Tuning a minibinder against a B30.2/SPRY domain

Our target is a B30.2/SPRY domain-containing protein from Characoidei, possibly just one domain of it: MWFCYNELRRAMWGEGGGGDVNSVNAWVQFIACPLTLDPNTAHPNLSISDDNTKMTVSSIKIKKKNVSAQRFDRWAQVLCKEDLRGGRFYWEVEWSGMGAFIGVVREDFPRNGAGLQCGLGRNPNSWCLQCSNTTHYVWHNNNQIVIPAKVVTPRIGLCLDHTAGRLEFYAVSDKMTLLYSFSLEKGRYFYPAFGLGLDLQLHSSIRIPRLENS

We start from this 94-residue minibinder: DLKKVIKALRKQIKKILKKYKKKGKKNYSKDDKASVKLLESMAEAFEAVEKLDDPEYLDIIKFNLPMVYDEFQAILKAAEGGKLDVKKFKKVLS

The predicted pose of the binder on its target:
Amino acid sequence: MWFCYNELRRAMWGEGGGGDVNSVNAWVQFIACPLTLDPNTAHPNLSISDDNTKMTVSSIKIKKKNVSAQRFDRWAQVLCKEDLRGGRFYWEVEWSGMGAFIGVVREDFPRNGAGLQCGLGRNPNSWCLQCSNTTHYVWHNNNQIVIPAKVVTPRIGLCLDHTAGRLEFYAVSDKMTLLYSFSLEKGRYFYPAFGLGLDLQLHSSIRIPRLENS
Amino acid sequence: DLKKVIKALRKQIKKILKKYKKKGKKNYSKDDKASVKLLESMAEAFEAVEKLDDPEYLDIIKFNLPMVYDEFQAILKAAEGGKLDVKKFKKVLS
């Protein structure tokens, strides 16, 4: 089950709510985006656990491979199993440790190799939020943009709206704060994707929490 | 140079860890214990990078270092001043 971003805004604010999306937390409790990590795409140094909802970096050691074409073999990254086609999607991600990369890639994103074309946010086919304990950044096409807001939370919300061609990132706490909005090419589909910054963010983790009705 | 920067960071960590050793383990607060664990983990990761001989992997690390360098410097500055907020790293250090 999933929930459209516009439906969240309507339920929380109604028409003319001033664009304050911080009040959508109650609706997030009624929406589950059934995203799971795809171990078949995961870099060998990533440990996937908790029924494919949690990832950590398990070693700085470079594992040799016998790596299928589906796997990231150099970048410590993973895709979700679910591709996001048409409509509107909302999901949340928790991160801990020194930082995390949270975003989306196009359906044909390359996985093998050390080149920038395989790095989340380093090319025109990927978009991400880089989380840290001091500030956040967004990346697209190898361009870094510093997010000046000093809202650092362990929970990030993402809203992908294919109709509007937008990807939005939110800091989630007792309210939701918009961090950044990307424009996306319409008519494409995307995979949610995560990275842990390879070796330098040891003991960092990413988890996909359940958004269950209570 | 990547390894030169990493070596300098590791030297900073060792200097701070020497201050903790002078204090003595039995005098560590819970925050001191967590700070030492974090610093030791960082030093181990940096030492592993210094010993890497895989050029492609070193290129990825070199690319990623600017993305996290300010976080490393913030951690080291706070630890040197005795003000490191270890709550943000508690799950990492367990």

Nothing here rests on binding measurements; every structure and every effect is a prediction.

We begin with E56R+K88E, made on the starting design, our first parent, as we'll call the best design so far. The binder's E56 forms a salt bridge with target R74, and its K88 rests against target N133. With both mutations in place, the binder appears to underperform the parent by a wide margin. The prediction cannot settle on a bound arrangement. An arginine facing R74 would turn attraction into repulsion, though K88E may share the blame.

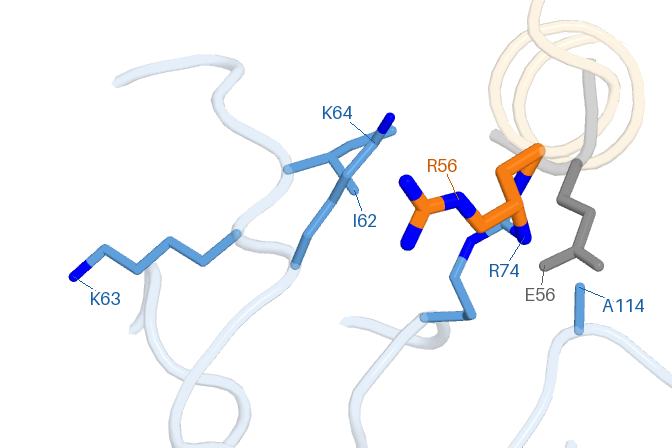
E56R near target R74 and A114, with the old side chain in gray, the new one in orange and target residues in blue. Throughout, dashed lines are the polar contacts of just the one model drawn; the description keeps to bonds found in a majority of the models.

Next comes M67T. This methionine, on the binder's third helix, lies against target F101, R122, Q130 and W139, and its backbone hydrogen-bonds to Q130. In the M67T variant, the predicted hold on the target is weaker, and the binder's placement is uncertain. In this parent, a short threonine may give up too much of that packing.

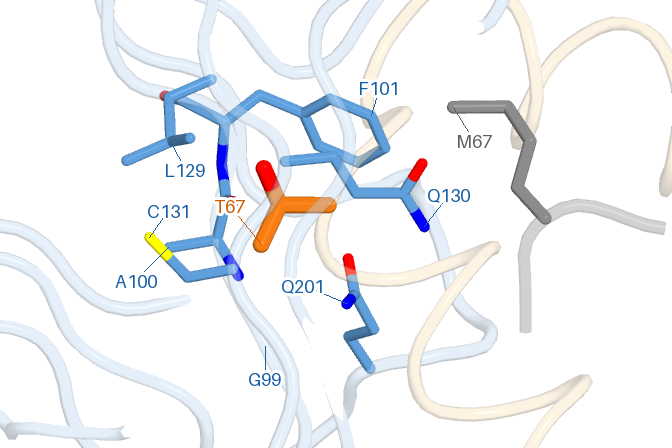
M67T overlaid on the parent's pose, near target F101 and Q130.

Now take A45P+F63R. A45, in the binder's second helix, touches target I60 and L202, while F63 sits against target W75, L116 and R122. According to the structural model, the pair sharply decreases binding, leaving no reliable pose. Both are suspects: proline disrupts helices, and arginine brings positive charge to a greasy patch already bordered by R122.

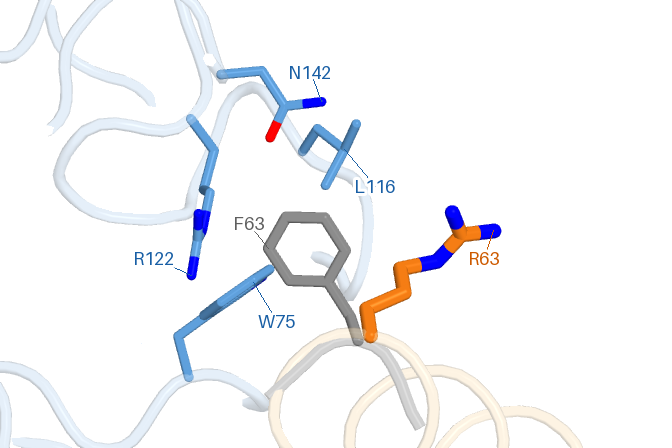
F63R overlaid on the parent's pose, near target W75, L116 and R122.

A45L+E71L changes that same alanine, along with a glutamate that hydrogen-bonds to target N133. With these in place, the binder appears to fall far behind the parent, and no convincing complex emerges. Leucine may be too bulky at 45, and at 71 its side chain cannot make a hydrogen bond.

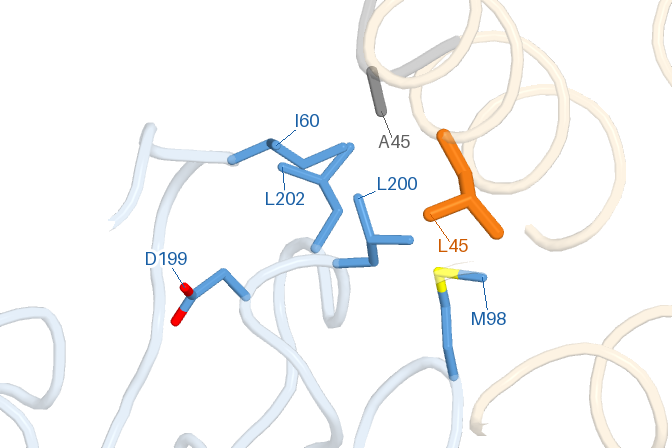
A45L near target I60, L200 and L202.

Then we have Y57W+M67N. The binder's Y57 touches target I62, R74, L198 and D199 and hydrogen-bonds to D199; M67 is the methionine beside Q130 and W139. This variant's computed hold is weaker, with no dependable pose. Tryptophan lacks tyrosine's hydroxyl and asparagine offers little nonpolar surface, so either could be responsible.

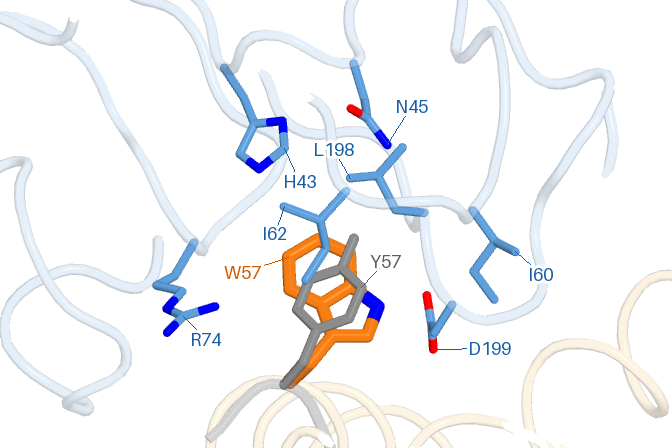
Y57W near target I62, R74, L198 and D199.

In D54Q+F63I, we change a loop aspartate that forms a second salt bridge to target R74, and the phenylalanine against W75 and L116. According to the model, this decreases binding, and the pose is again unresolved. Losing a charge partner for R74 could explain it, as could trading a flat ring for a branched side chain.

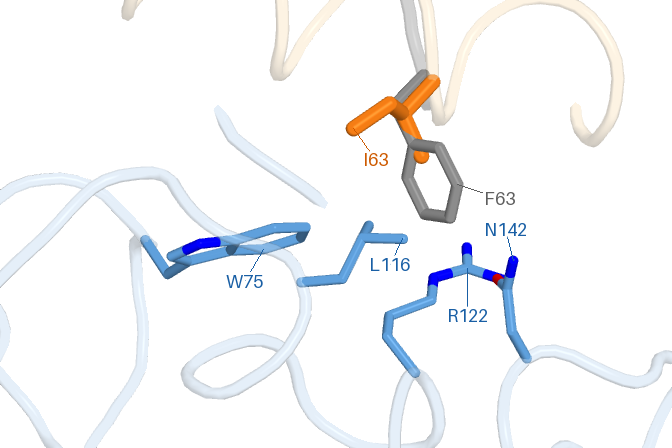
F63I overlaid on the parent's pose, near target W75, L116 and R122.

Y57A takes the tyrosine bonded to target D199 on its own. With alanine there, the binder appears to underperform the parent and cannot be placed with confidence. A methyl group supplies neither the ring's packing nor the hydrogen bond, which suggests that this tyrosine helps anchor the binder.

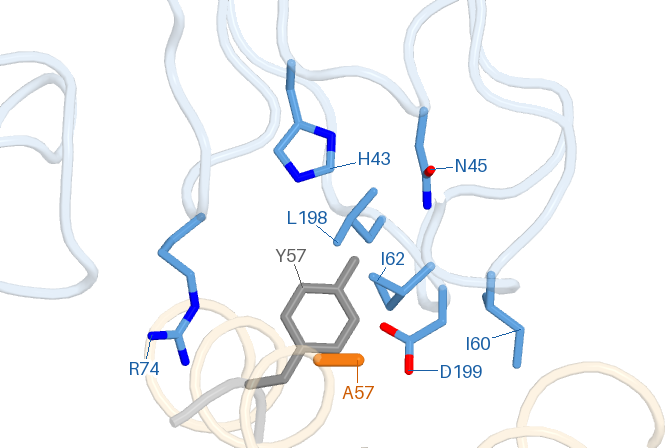
Y57A near target I62, R74, L198 and D199.

On to D70I+E71K. The binder's D70 has no lasting contact with the target, while E71 bonds to N133. In this variant, the predicted hold is much weaker, and no clear binding mode is found. Perhaps the target's loop around N133 prefers a hydrogen-bond acceptor, which lysine's side chain is not, but we can't separate that from D70I.

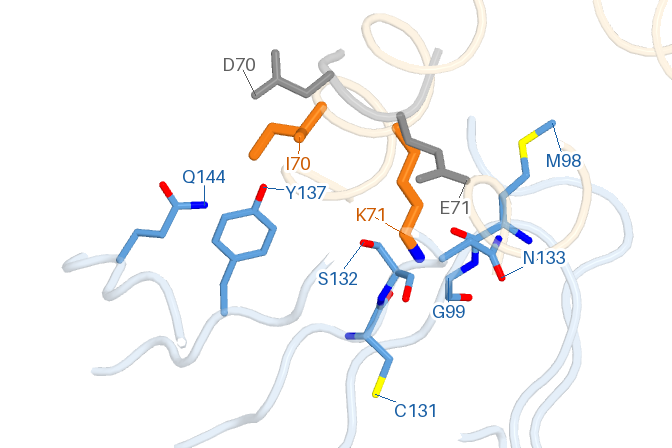
D70I+E71K overlaid on the parent's pose, near target S132, N133 and Y137.

L52Q+E56R alters a loop leucine that only grazes target I62, and the glutamate paired with R74. According to the model, it greatly decreases binding, with no trustworthy pose. Both variants containing E56R have now fared badly, which points toward repulsion from R74, although neither tests the mutation alone.

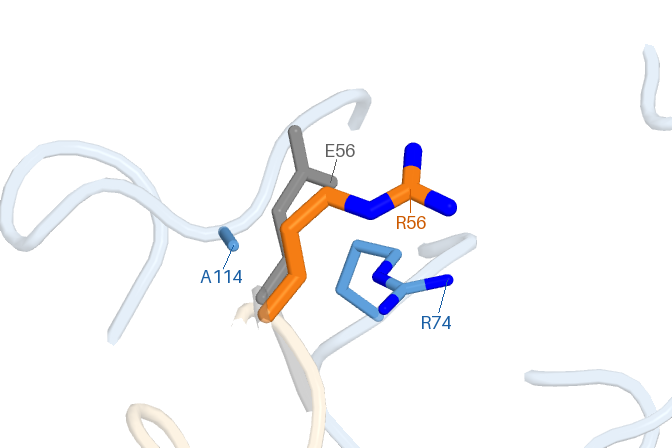
E56R overlaid on the parent's pose, near target R74 and A114.

Consider E71D+F89Y. E71 is the binder's link to target N133, and F89, in a loop near the binder's end, lies on target G97 and M98. With this pair in place, the binder appears to outbind the parent, so it becomes our new parent. D71 hydrogen-bonds to the backbone of N133 and to T134, against which it also packs. Y89 stays on M98, while the binder's V68 loses touch with target L200 and Q201. The shorter acid plausibly fits this polar loop better, though the tyrosine may contribute too.

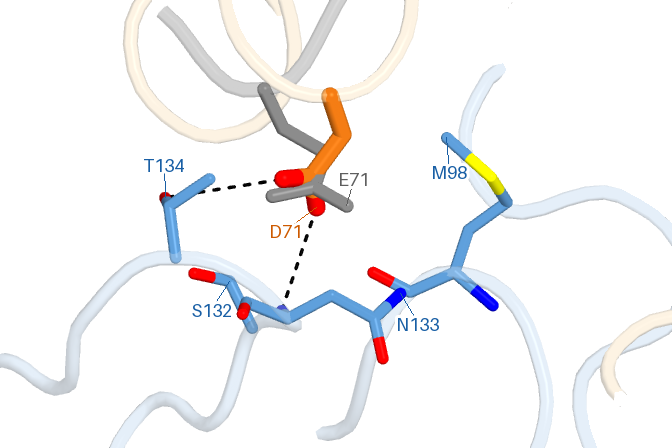
E71D near target S132, N133 and T134.

We now try M67T on this parent, where the methionine packs against target Q130 and W139. In the resulting variant, the predicted hold is stronger, and we carry it forward. T67 hydrogen-bonds to Q130 and touches target Y137, and the binder's V68 regains Q201. Notice that the same mutation hurt earlier. After E71D+F89Y, the methionine was already off F101 and R122, so there may have been less to lose. A mutation's value can depend on the sequence around it.

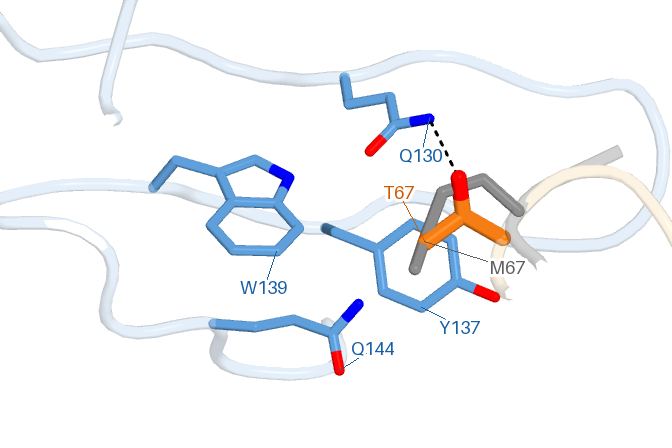
M67T near target Q130, Y137 and W139.

The next step is F63S+D71K. Here F63 packs on target W75 and L116, with a backbone hydrogen bond to R122, and D71 bonds to T134. According to the model, the pair severely decreases binding, and the complex is no longer well defined. Serine would leave the hydrophobic patch uncovered, and lysine would remove the acceptor facing T134; either may be costly.

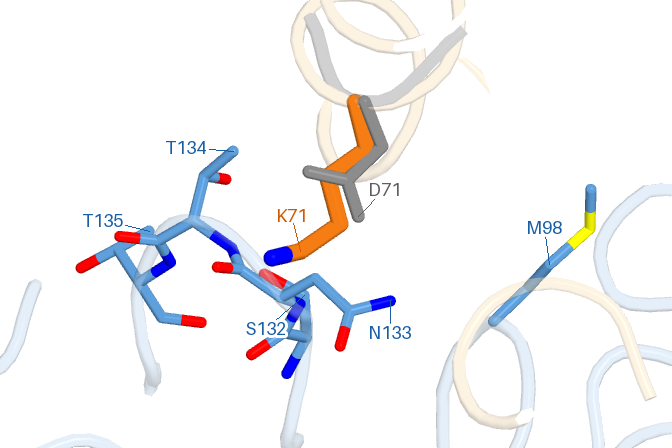
D71K overlaid on the parent's pose, near target S132, N133 and T134.

Now look at M42Y+I60V. M42, on the binder's second helix, touches target M98, and the binder's own I60 lies against target R74, W75 and A114. With both in place, the binder appears to outbind the parent, and this becomes the design we build on. Y42 keeps M98, packs on L200 and L202, and hydrogen-bonds to the backbones of both leucines. V60 keeps its three partners and adds L198. Tyrosine seems well suited to a loop offering both greasy side chains and free backbone groups, but the two mutations share the credit.

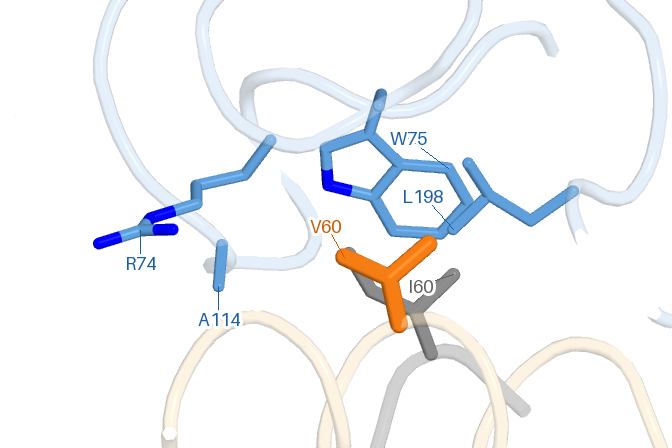
I60V near target R74, W75, A114 and L198.

F63L+K91P changes the ring on target W75 and L116, plus a binder loop lysine with no persistent target contact. In this variant, the computed hold is weaker. L63 keeps both partners and the backbone bond to R122, and P91 just brushes target S96 and H203. The binder's Y57 loses its hydrogen bond to D199, which may be part of the cost.

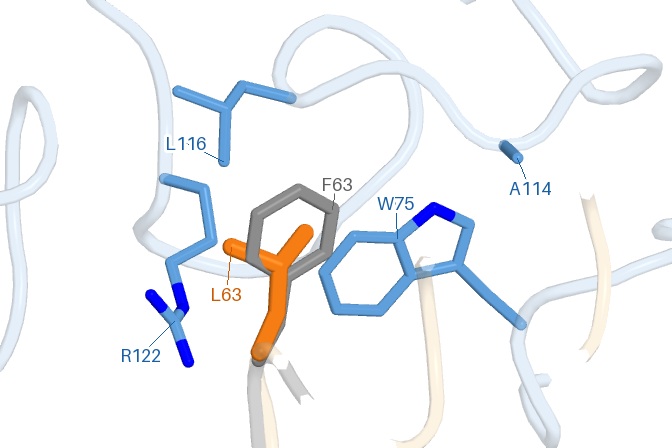
F63L with K91P also present, showing position 63 near target W75, L116 and R122.

What about F63L alone, replacing that same ring on W75 and L116? According to the model, it decreases binding by a large amount. L63 retains W75 and the bond to R122 but loses L116. The binder's V60 slips off L198 and T67 loses its backbone bond to Q130, even as Y57 picks up target H43, I62 and R74. Leucine probably fills this site less well than a broad aromatic ring. K91P seems to have softened the loss, for reasons the contacts leave unclear.

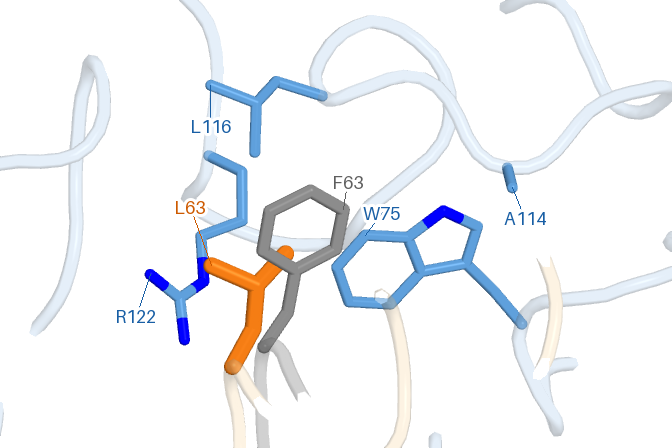
F63L near target W75, A114, L116 and R122.

I6A+F72Y involves an isoleucine in the binder's first helix that hardly reaches target L200, and a phenylalanine resting on M98. With these in place, the binder appears to underperform the parent badly, and its position becomes uncertain. Shrinking I6 might loosen the binder's own fold, or the added hydroxyl at 72 might be buried without a partner.

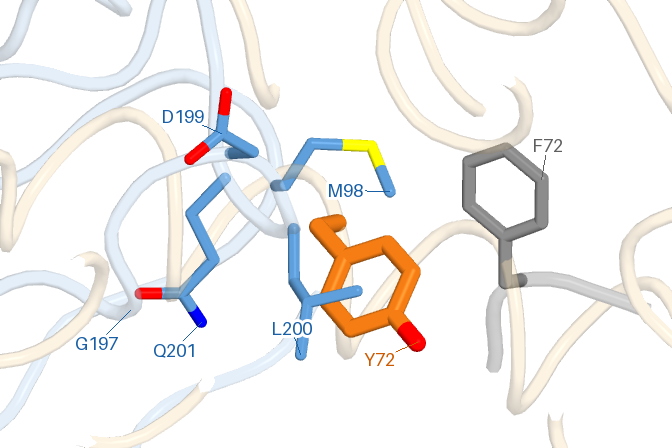
F72Y overlaid on the parent's pose, near target M98 and L200.

Then there is A45S, at a binder alanine that now only skims target D199 and L202. In the A45S variant, the predicted hold is weaker. S45 touches target I60 and the binder's L52 meets I62, but V60 loses L198. Serine is more polar than alanine and less favorable in a helix, which may unsettle the nearby packing.

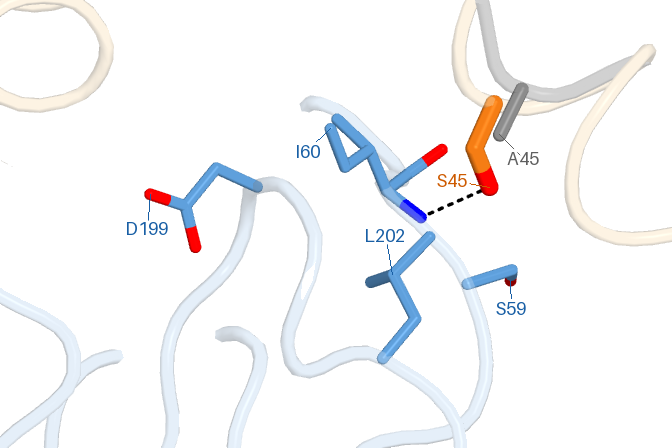
A45S near target I60, D199 and L202.

A48S changes another alanine of the binder's second helix, one with no steady hold on the target in this parent. According to the model, it decreases binding. S48 makes only glancing contact with target I60 and K61, while the binder's Y57 gains I62 but loses its hydrogen bond to D199. That lost bond may matter, though the contacts don't show how serine causes it.

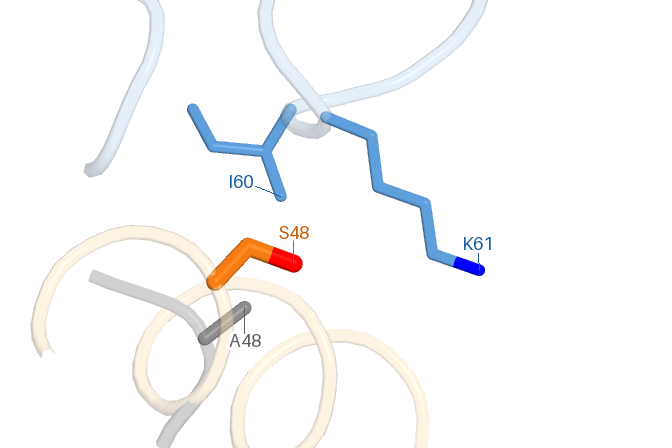
A48S near target I60 and K61.

The best design overall therefore carries M42Y+I60V+M67T+E71D+F89Y. It is predicted to bind far better than the starting design, with a confidently modelled interface: DLKKVIKALRKQIKKILKKYKKKGKKNYSKDDKASVKLLESYAEAFEAVEKLDDPEYLDVIKFNLPTVYDDFQAILKAAEGGKLDVKKYKKVLS

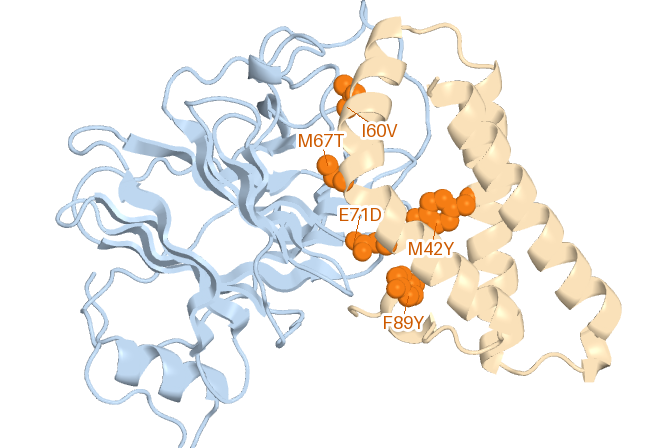
The whole final complex, with the target in pale blue, the binder in pale orange and the side chains that differ from the start as orange spheres.

So what does this target want? Around its R74, the predictions favor acids at binder positions 54 and 56. Over its W75 and L116, they favor phenylalanine at 63, where every replacement tried was part of a poorer design, with valine at 60 alongside. Along the target's loop from L198 to L202, they favor tyrosines at 57 and 42, each combining packing with hydrogen bonds. The binder's F46, I61, L65 and V68 add nonpolar cover for L200, and its F72, I75 and Y89 do the same for M98.

On the polar side, the predictions favor aspartate at 71, which in the final model bonds to target S132 and T134, and Y89 reaches N133. Threonine at 67, beside Q130 and W139, is favored only once those two are present. Remember that the gains at 42 and 60, and at 71 and 89, came in pairs.

The predictions argue against removing the rings at 57 and 63, and against serine in place of the alanines at 45 and 48. On the evidence of paired mutations only, they also discourage positive charge at 56, 63 or 71, and proline or leucine at 45.